Editing a nanobody against 5-hydroxyisourate hydrolase

Target, bacterial 5-hydroxyisourate hydrolase: MAGRLTTHVLDTVHGTPASGVAVTLCDQDGNEIASGTTNADGRLDGPILDGDTFLPGRYTLEFGAGDYFRRVGLDLPEPAFLDVVVIAFGIADASSHYHVPLLISPYSYSTYRGS

Starting nanobody, numbered sequentially along the chain: QVQLQESGGGLVQPGGSLRLSCAASGFTADTFYESWVRQAPGEGREWVSGILSITGQIDYADSVKGRFTIARDNVKNTLYLLMDSLKSDDTAVYYCAKLEIFEYEGGSSVKASWGQGTQVTVSS

All structures and binding outcomes described here are computed predictions, not measurements.

1. Q: What do Y104D and E105G do in the binder's CDR3? A: Predicted binding stays about the same, so the starting sequence remains the working design. Binder Y104 hydrogen-bonds to target R43, whereas D104 only grazes target S115. Position 105 goes from faint contacts to backbone hydrogen bonds with target R4 and S115, and binder Q57 and E103 gain some packing. These changes may offset one another.

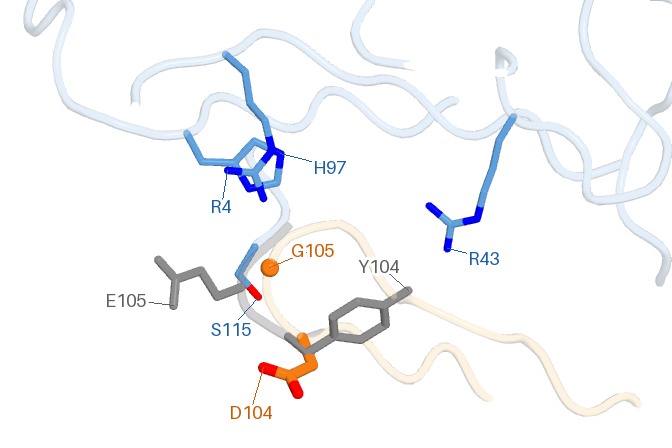
Y104D and E105G, with old side chains in gray, new ones in orange, and target R4, R43, H97 and S115 in blue. Only one of the repeated predictions is pictured each time, with dashes for its possible hydrogen bonds; the text goes by what most predictions agree on, which may be fewer bonds.

2. Q: How does S35M in CDR1 fare? A: The variant ties with the working design in silico and is set aside. The longer methionine rests against target T12, which serine hardly reaches, and binder W47 gains packing with target T12 and V13. Extra contact does not necessarily bring an advantage.

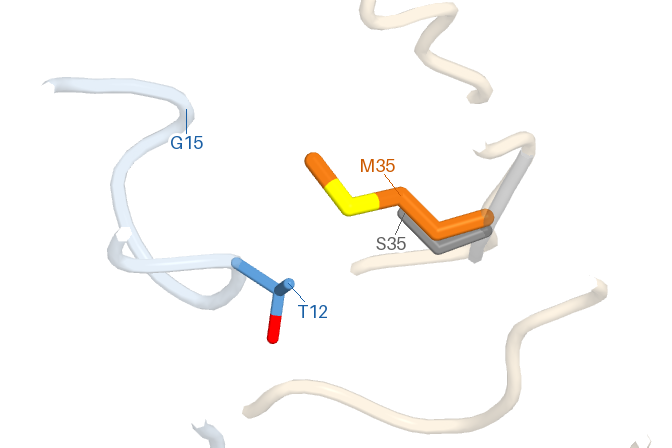
S35M with target T12 and G15.

3. Q: What is the effect of I54V in CDR2? A: The modelled interface holds about level, and I54 stays. Both branched, nonpolar side chains lie against target Y112, so the additional carbon of isoleucine appears dispensable.

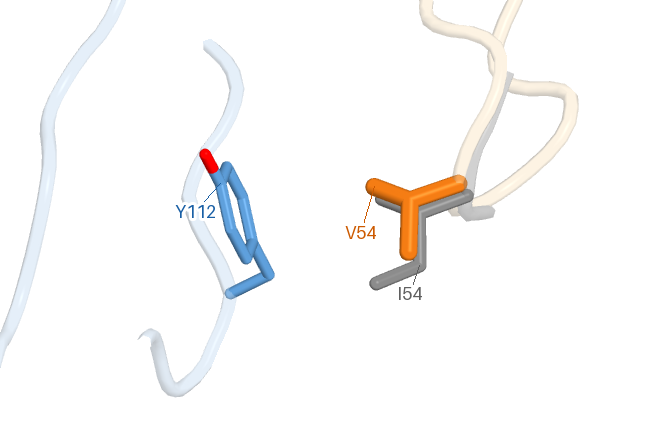
I54V with target Y112.

4. Q: What follows from S109T in CDR3? A: There is no clear predicted gain or loss, and the edit is not kept. Serine brushes target R43, and threonine brushes both target H8 and R43. Adding a methyl group to such a loosely engaged residue probably matters little.

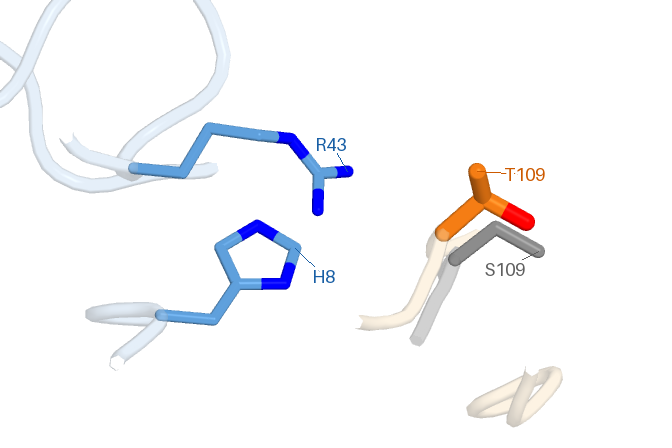
S109T with target H8 and R43.

5. Q: What happens with Y33L in CDR1, Q57L in CDR2 and S108Q in CDR3? A: The predicted loss is large, and the variant cannot be placed reliably on the target. In the working design, binder Y33 sits against target T12 and L103, binder Q57 hydrogen-bonds to the backbone of target Y109, and binder S108 hydrogen-bonds to target H8, H99 and R43. The edits remove a ring, remove an amide and lengthen a small polar side chain. Any of these could contribute.

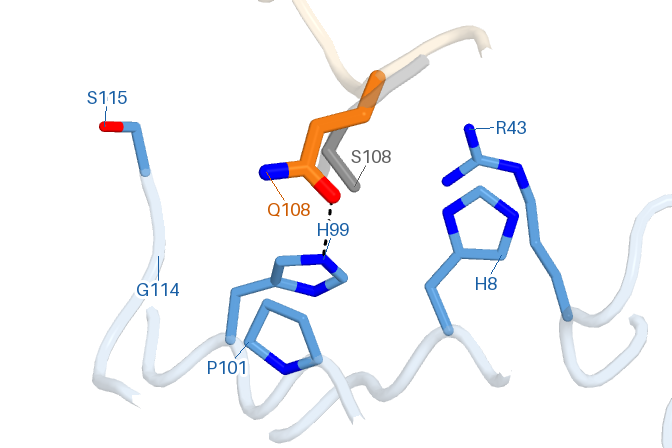
S108Q with target H8, R43, H99, P101, G114 and S115.

6. Q: What does Y33L do alone? A: It is predicted to impair binding severely, again leaving no trustworthy bound arrangement, so Y33 stays. Leucine is hydrophobic, but presumably cannot reproduce the reach and flat surface that tyrosine offers target T12 and L103. This edit could account for the previous result, although that does not show Q57L or S108Q to be harmless.

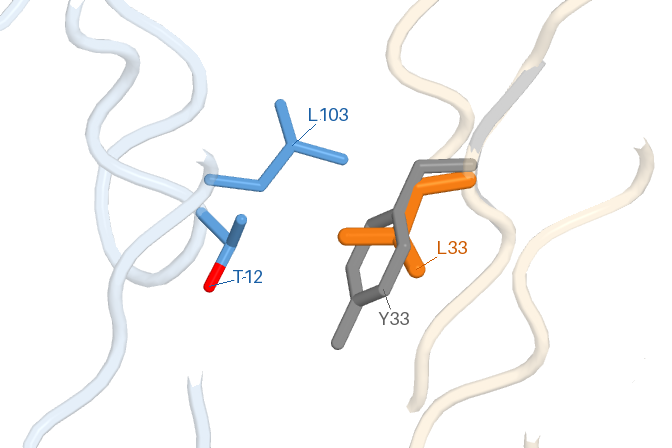
Y33L with target T12 and L103.

7. Q: How do T31I in CDR1 and L99R in CDR3 fare together? A: The variant underperforms badly in silico, has no dependable placement, and is dropped. Beforehand, binder T31 lies against target Y112 and binder L99 against target G15. A long, charged arginine may fit poorly where leucine meets a glycine, but the pair does not separate the two effects.

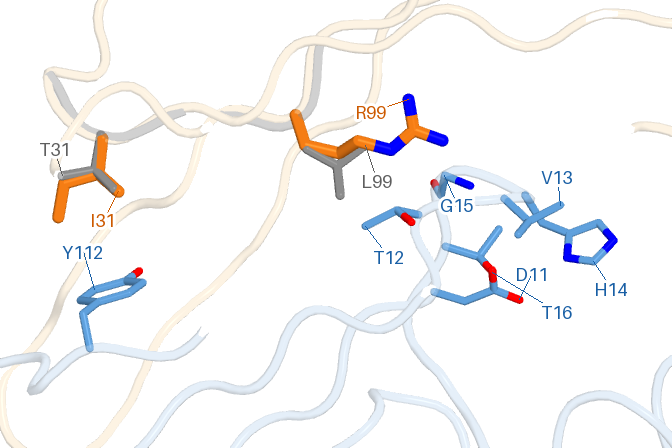
T31I and L99R laid onto the earlier design's pose, with target D11 through T16 and Y112.

8. Q: What comes of G107H and S108D in CDR3? A: The modelled interface improves, and both edits enter the working design. Binder D108 preserves serine's hydrogen bonds to target H8 and H99, as well as the bond from its own backbone to target R43. It adds packing against target H8 and a salt bridge with target R43, while binder H107 only skims target R43 and S115. Pairing a carboxylate with arginine is a plausible source of the gain, though neither edit is tested alone.

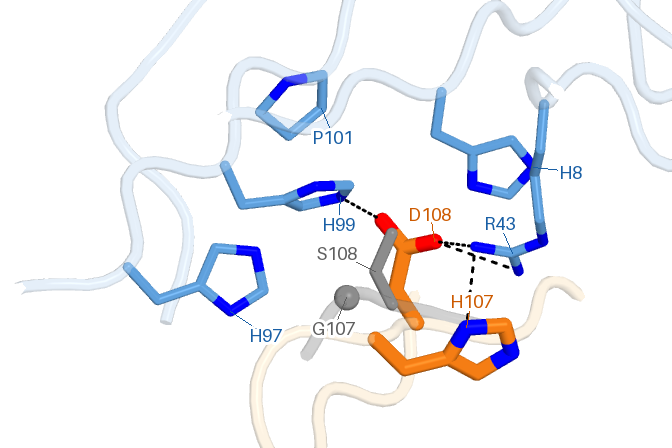
G107H and S108D with target H8, R43, H97, H99 and P101.

9. Q: What happens when T31I in CDR1 joins E105G and S109N in CDR3? A: This variant outperforms the working design in silico, and all three edits are carried forward. Binder T31 by now only grazes target Y112, whereas the more hydrophobic I31 packs against it. Binder G105 has no lasting contact, N109 stays marginal at target R43, and binder I101 loses its packing with target L103.

The contact at position 31 may explain the gain, but it is not isolated. Since I31 is tolerated here, L99R becomes the likelier cause of the loss in variant 7.

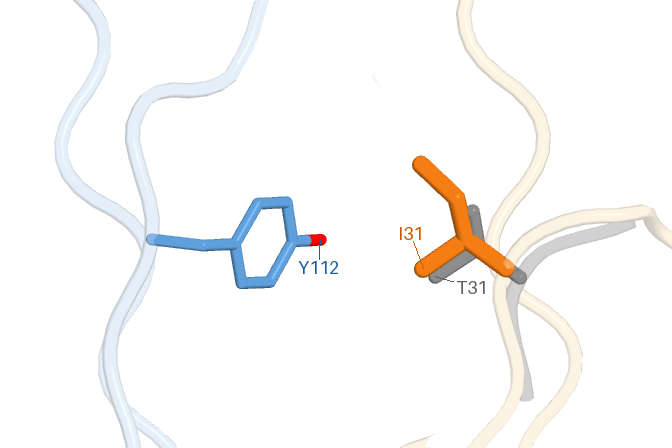
T31I with target Y112.

10. Q: What does K111F do in CDR3? A: It brings a predicted gain and joins the working design. Neither lysine nor phenylalanine makes steady contact with the target, so direct contact does not explain the result. Binder H107, however, now hydrogen-bonds to target R43 and packs against it. The aromatic residue may act indirectly, by shaping the loop.

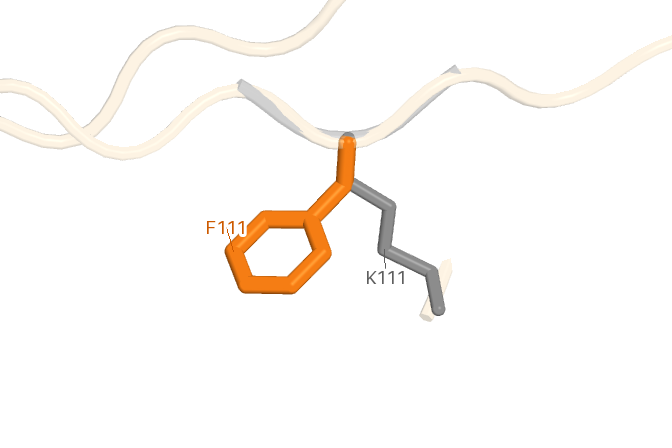
K111F, with no target residue near enough to be drawn.

11. Q: How does E103Q in CDR3 compare? A: The modelled interface deteriorates, so E103 stays. Glutamate rests on target G114 and hydrogen-bonds to both the backbone and side chain of target S115. Glutamine keeps these contacts except for the backbone bond, and binder W47 gains packing with target V13. The two side chains are similar in size, which suggests that this site prefers a carboxylate, with both oxygens able to accept hydrogen bonds.

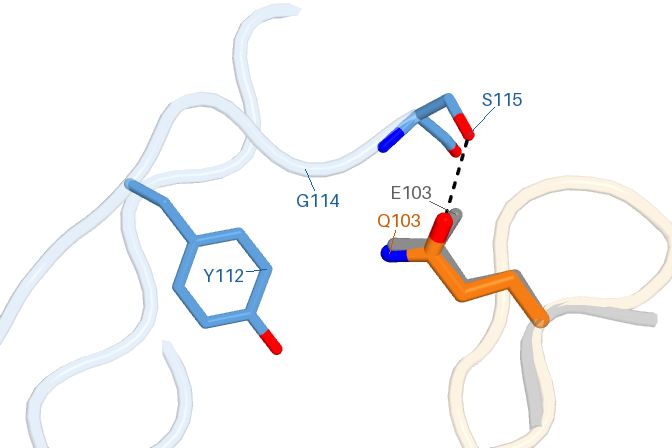
E103Q with target Y112, G114 and S115.

12. Q: What results from T55D in CDR2 with G106F in CDR3? A: A large predicted loss follows, and neither edit is kept. Position 55 gives up its light contacts with target T111 and Y112. Binder F106 packs against target H97, where glycine only brushes target R4 and H97. These contacts hardly explain so large a change. The loop may need glycine's flexibility, or the new charge at 55 may be unfavorable.

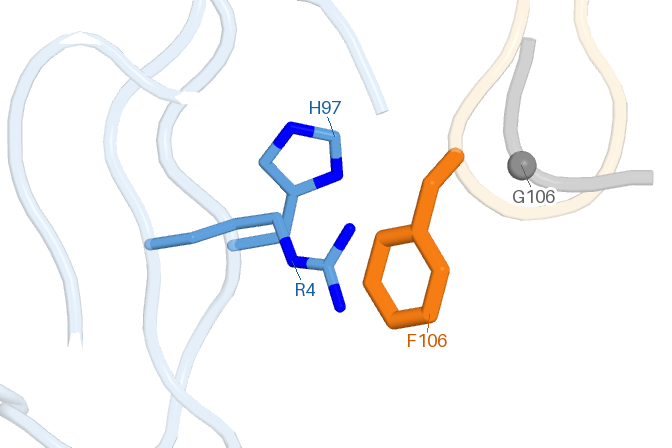
G106F with target R4 and H97.

13. Q: What is the effect of Q57F in CDR2? A: The variant underperforms in silico and is set aside. Binder Q57 hydrogen-bonds to the backbone of target Y109 and to target S110, while phenylalanine merely skims target S108, Y109 and S110. This strand appears to favor a polar partner, and the ring cannot replace the amide's bonds.

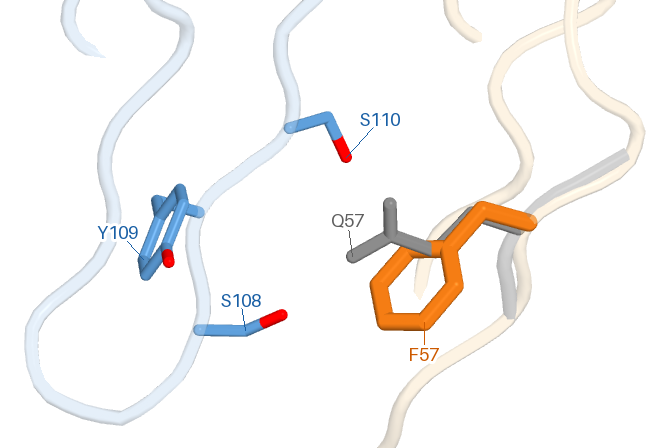
Q57F with target S108, Y109 and S110.

14. Q: How do D108V and N109S in CDR3 fare? A: The modelled interface deteriorates sharply, and the working design stands. Binder V108 retains packing with target H8 and H99 and its backbone bond to target R43, but loses the salt bridge and the hydrogen bonds to both histidines. Binder S109 only grazes target R43. Among other shifts, binder H107 loses its hydrogen bond to target R43, and binder E103 trades a bond to target S115 for one to target Y112. Earlier working designs tolerate serine at 109, so removal of the carboxylate is the likelier cause.

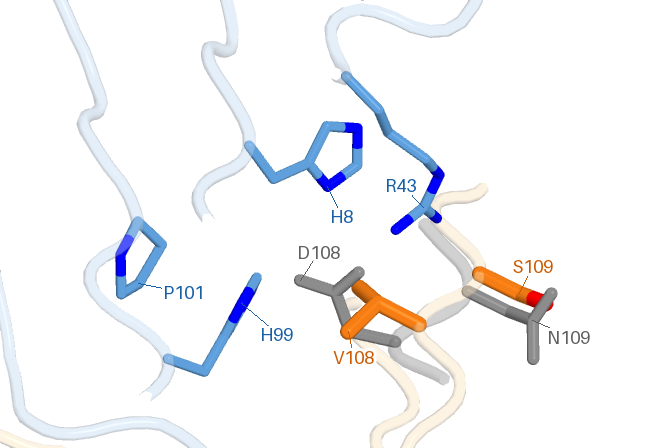
D108V and N109S with target H8, R43, H99 and P101.

15. Q: What do Q57S and D59N do in CDR2? A: They are predicted to impair binding and are not adopted. Binder N59 keeps the hydrogen bond and packing that aspartate makes with target S108. Binder S57 loses glutamine's bonds to target Y109 and S110. Together with Q57F, this suggests that position 57 needs reach as well as polarity, although the charge lost at 59 may also matter.

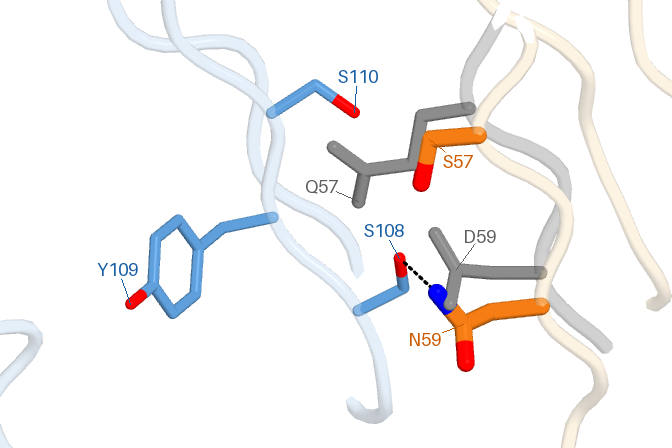
Q57S and D59N with target S108, Y109 and S110.

16. Q: What happens with Y33T in CDR1 plus E103Y and H107W in CDR3? A: The variant underperforms by a wide margin in silico, yields no reliable bound structure, and is dropped. It replaces the tyrosine lying on target T12 and L103, the glutamate bonded to target S115, and the histidine bonded to target R43. The result for Y33L makes Y33T a strong suspect, but the two bulky CDR3 replacements could contribute too.

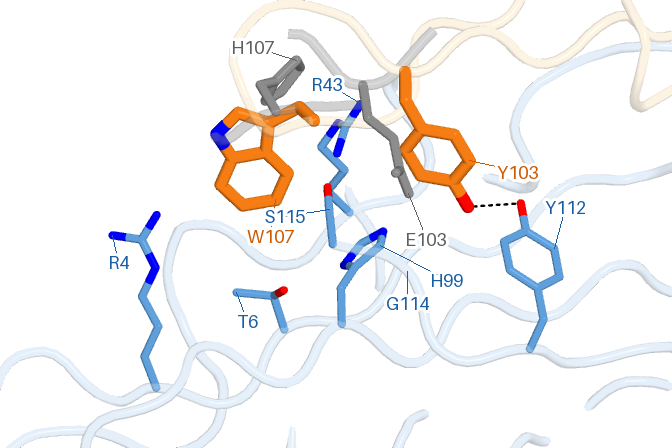
E103Y and H107W with target R4, T6, R43, H99, Y112, G114 and S115.

The best design overall is variant 10, which carries T31I, E105G, G107H, S108D, S109N and K111F. It far outperforms the starting nanobody in silico, and its interface is predicted with moderate confidence.

Final sequence: QVQLQESGGGLVQPGGSLRLSCAASGFTADIFYESWVRQAPGEGREWVSGILSITGQIDYADSVKGRFTIARDNVKNTLYLLMDSLKSDDTAVYYCAKLEIFEYGGHDNVFASWGQGTQVTVSS

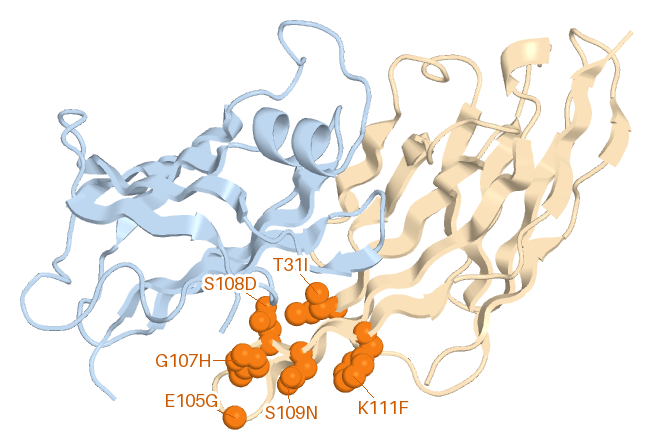
The whole final complex, with the target in pale blue, the binder in pale orange, and side chains that differ from the start as orange spheres.

Against this target, the predictions favor a binder with well-placed polar groups in CDR3. Aspartate at binder position 108 pairs with target R43 and hydrogen-bonds to target H8 and H99. Histidine at 107 engages the same arginine, perhaps helped by phenylalanine at 111, and glutamate at 103 suits target S115. In CDR2, the predictions favor a long polar side chain at 57 for target Y109 and S110, alongside binder D59 bonded to target S108.

For packing, they favor tyrosine at binder position 33 against target T12 and L103, and aliphatic side chains at 31, 52 and 54 around target Y112, with valine also acceptable at 54. Binder W47, D62, L99, V110 and W114 supply further contacts, though none is edited alone.

The predictions argue against shrinking binder Y33, neutralizing E103 or removing the amide of Q57. With less certainty, because the edits come in pairs, they also argue against a nonpolar residue at binder position 108, arginine at 99, and the combination of an acid at 55 with a bulky ring at 106.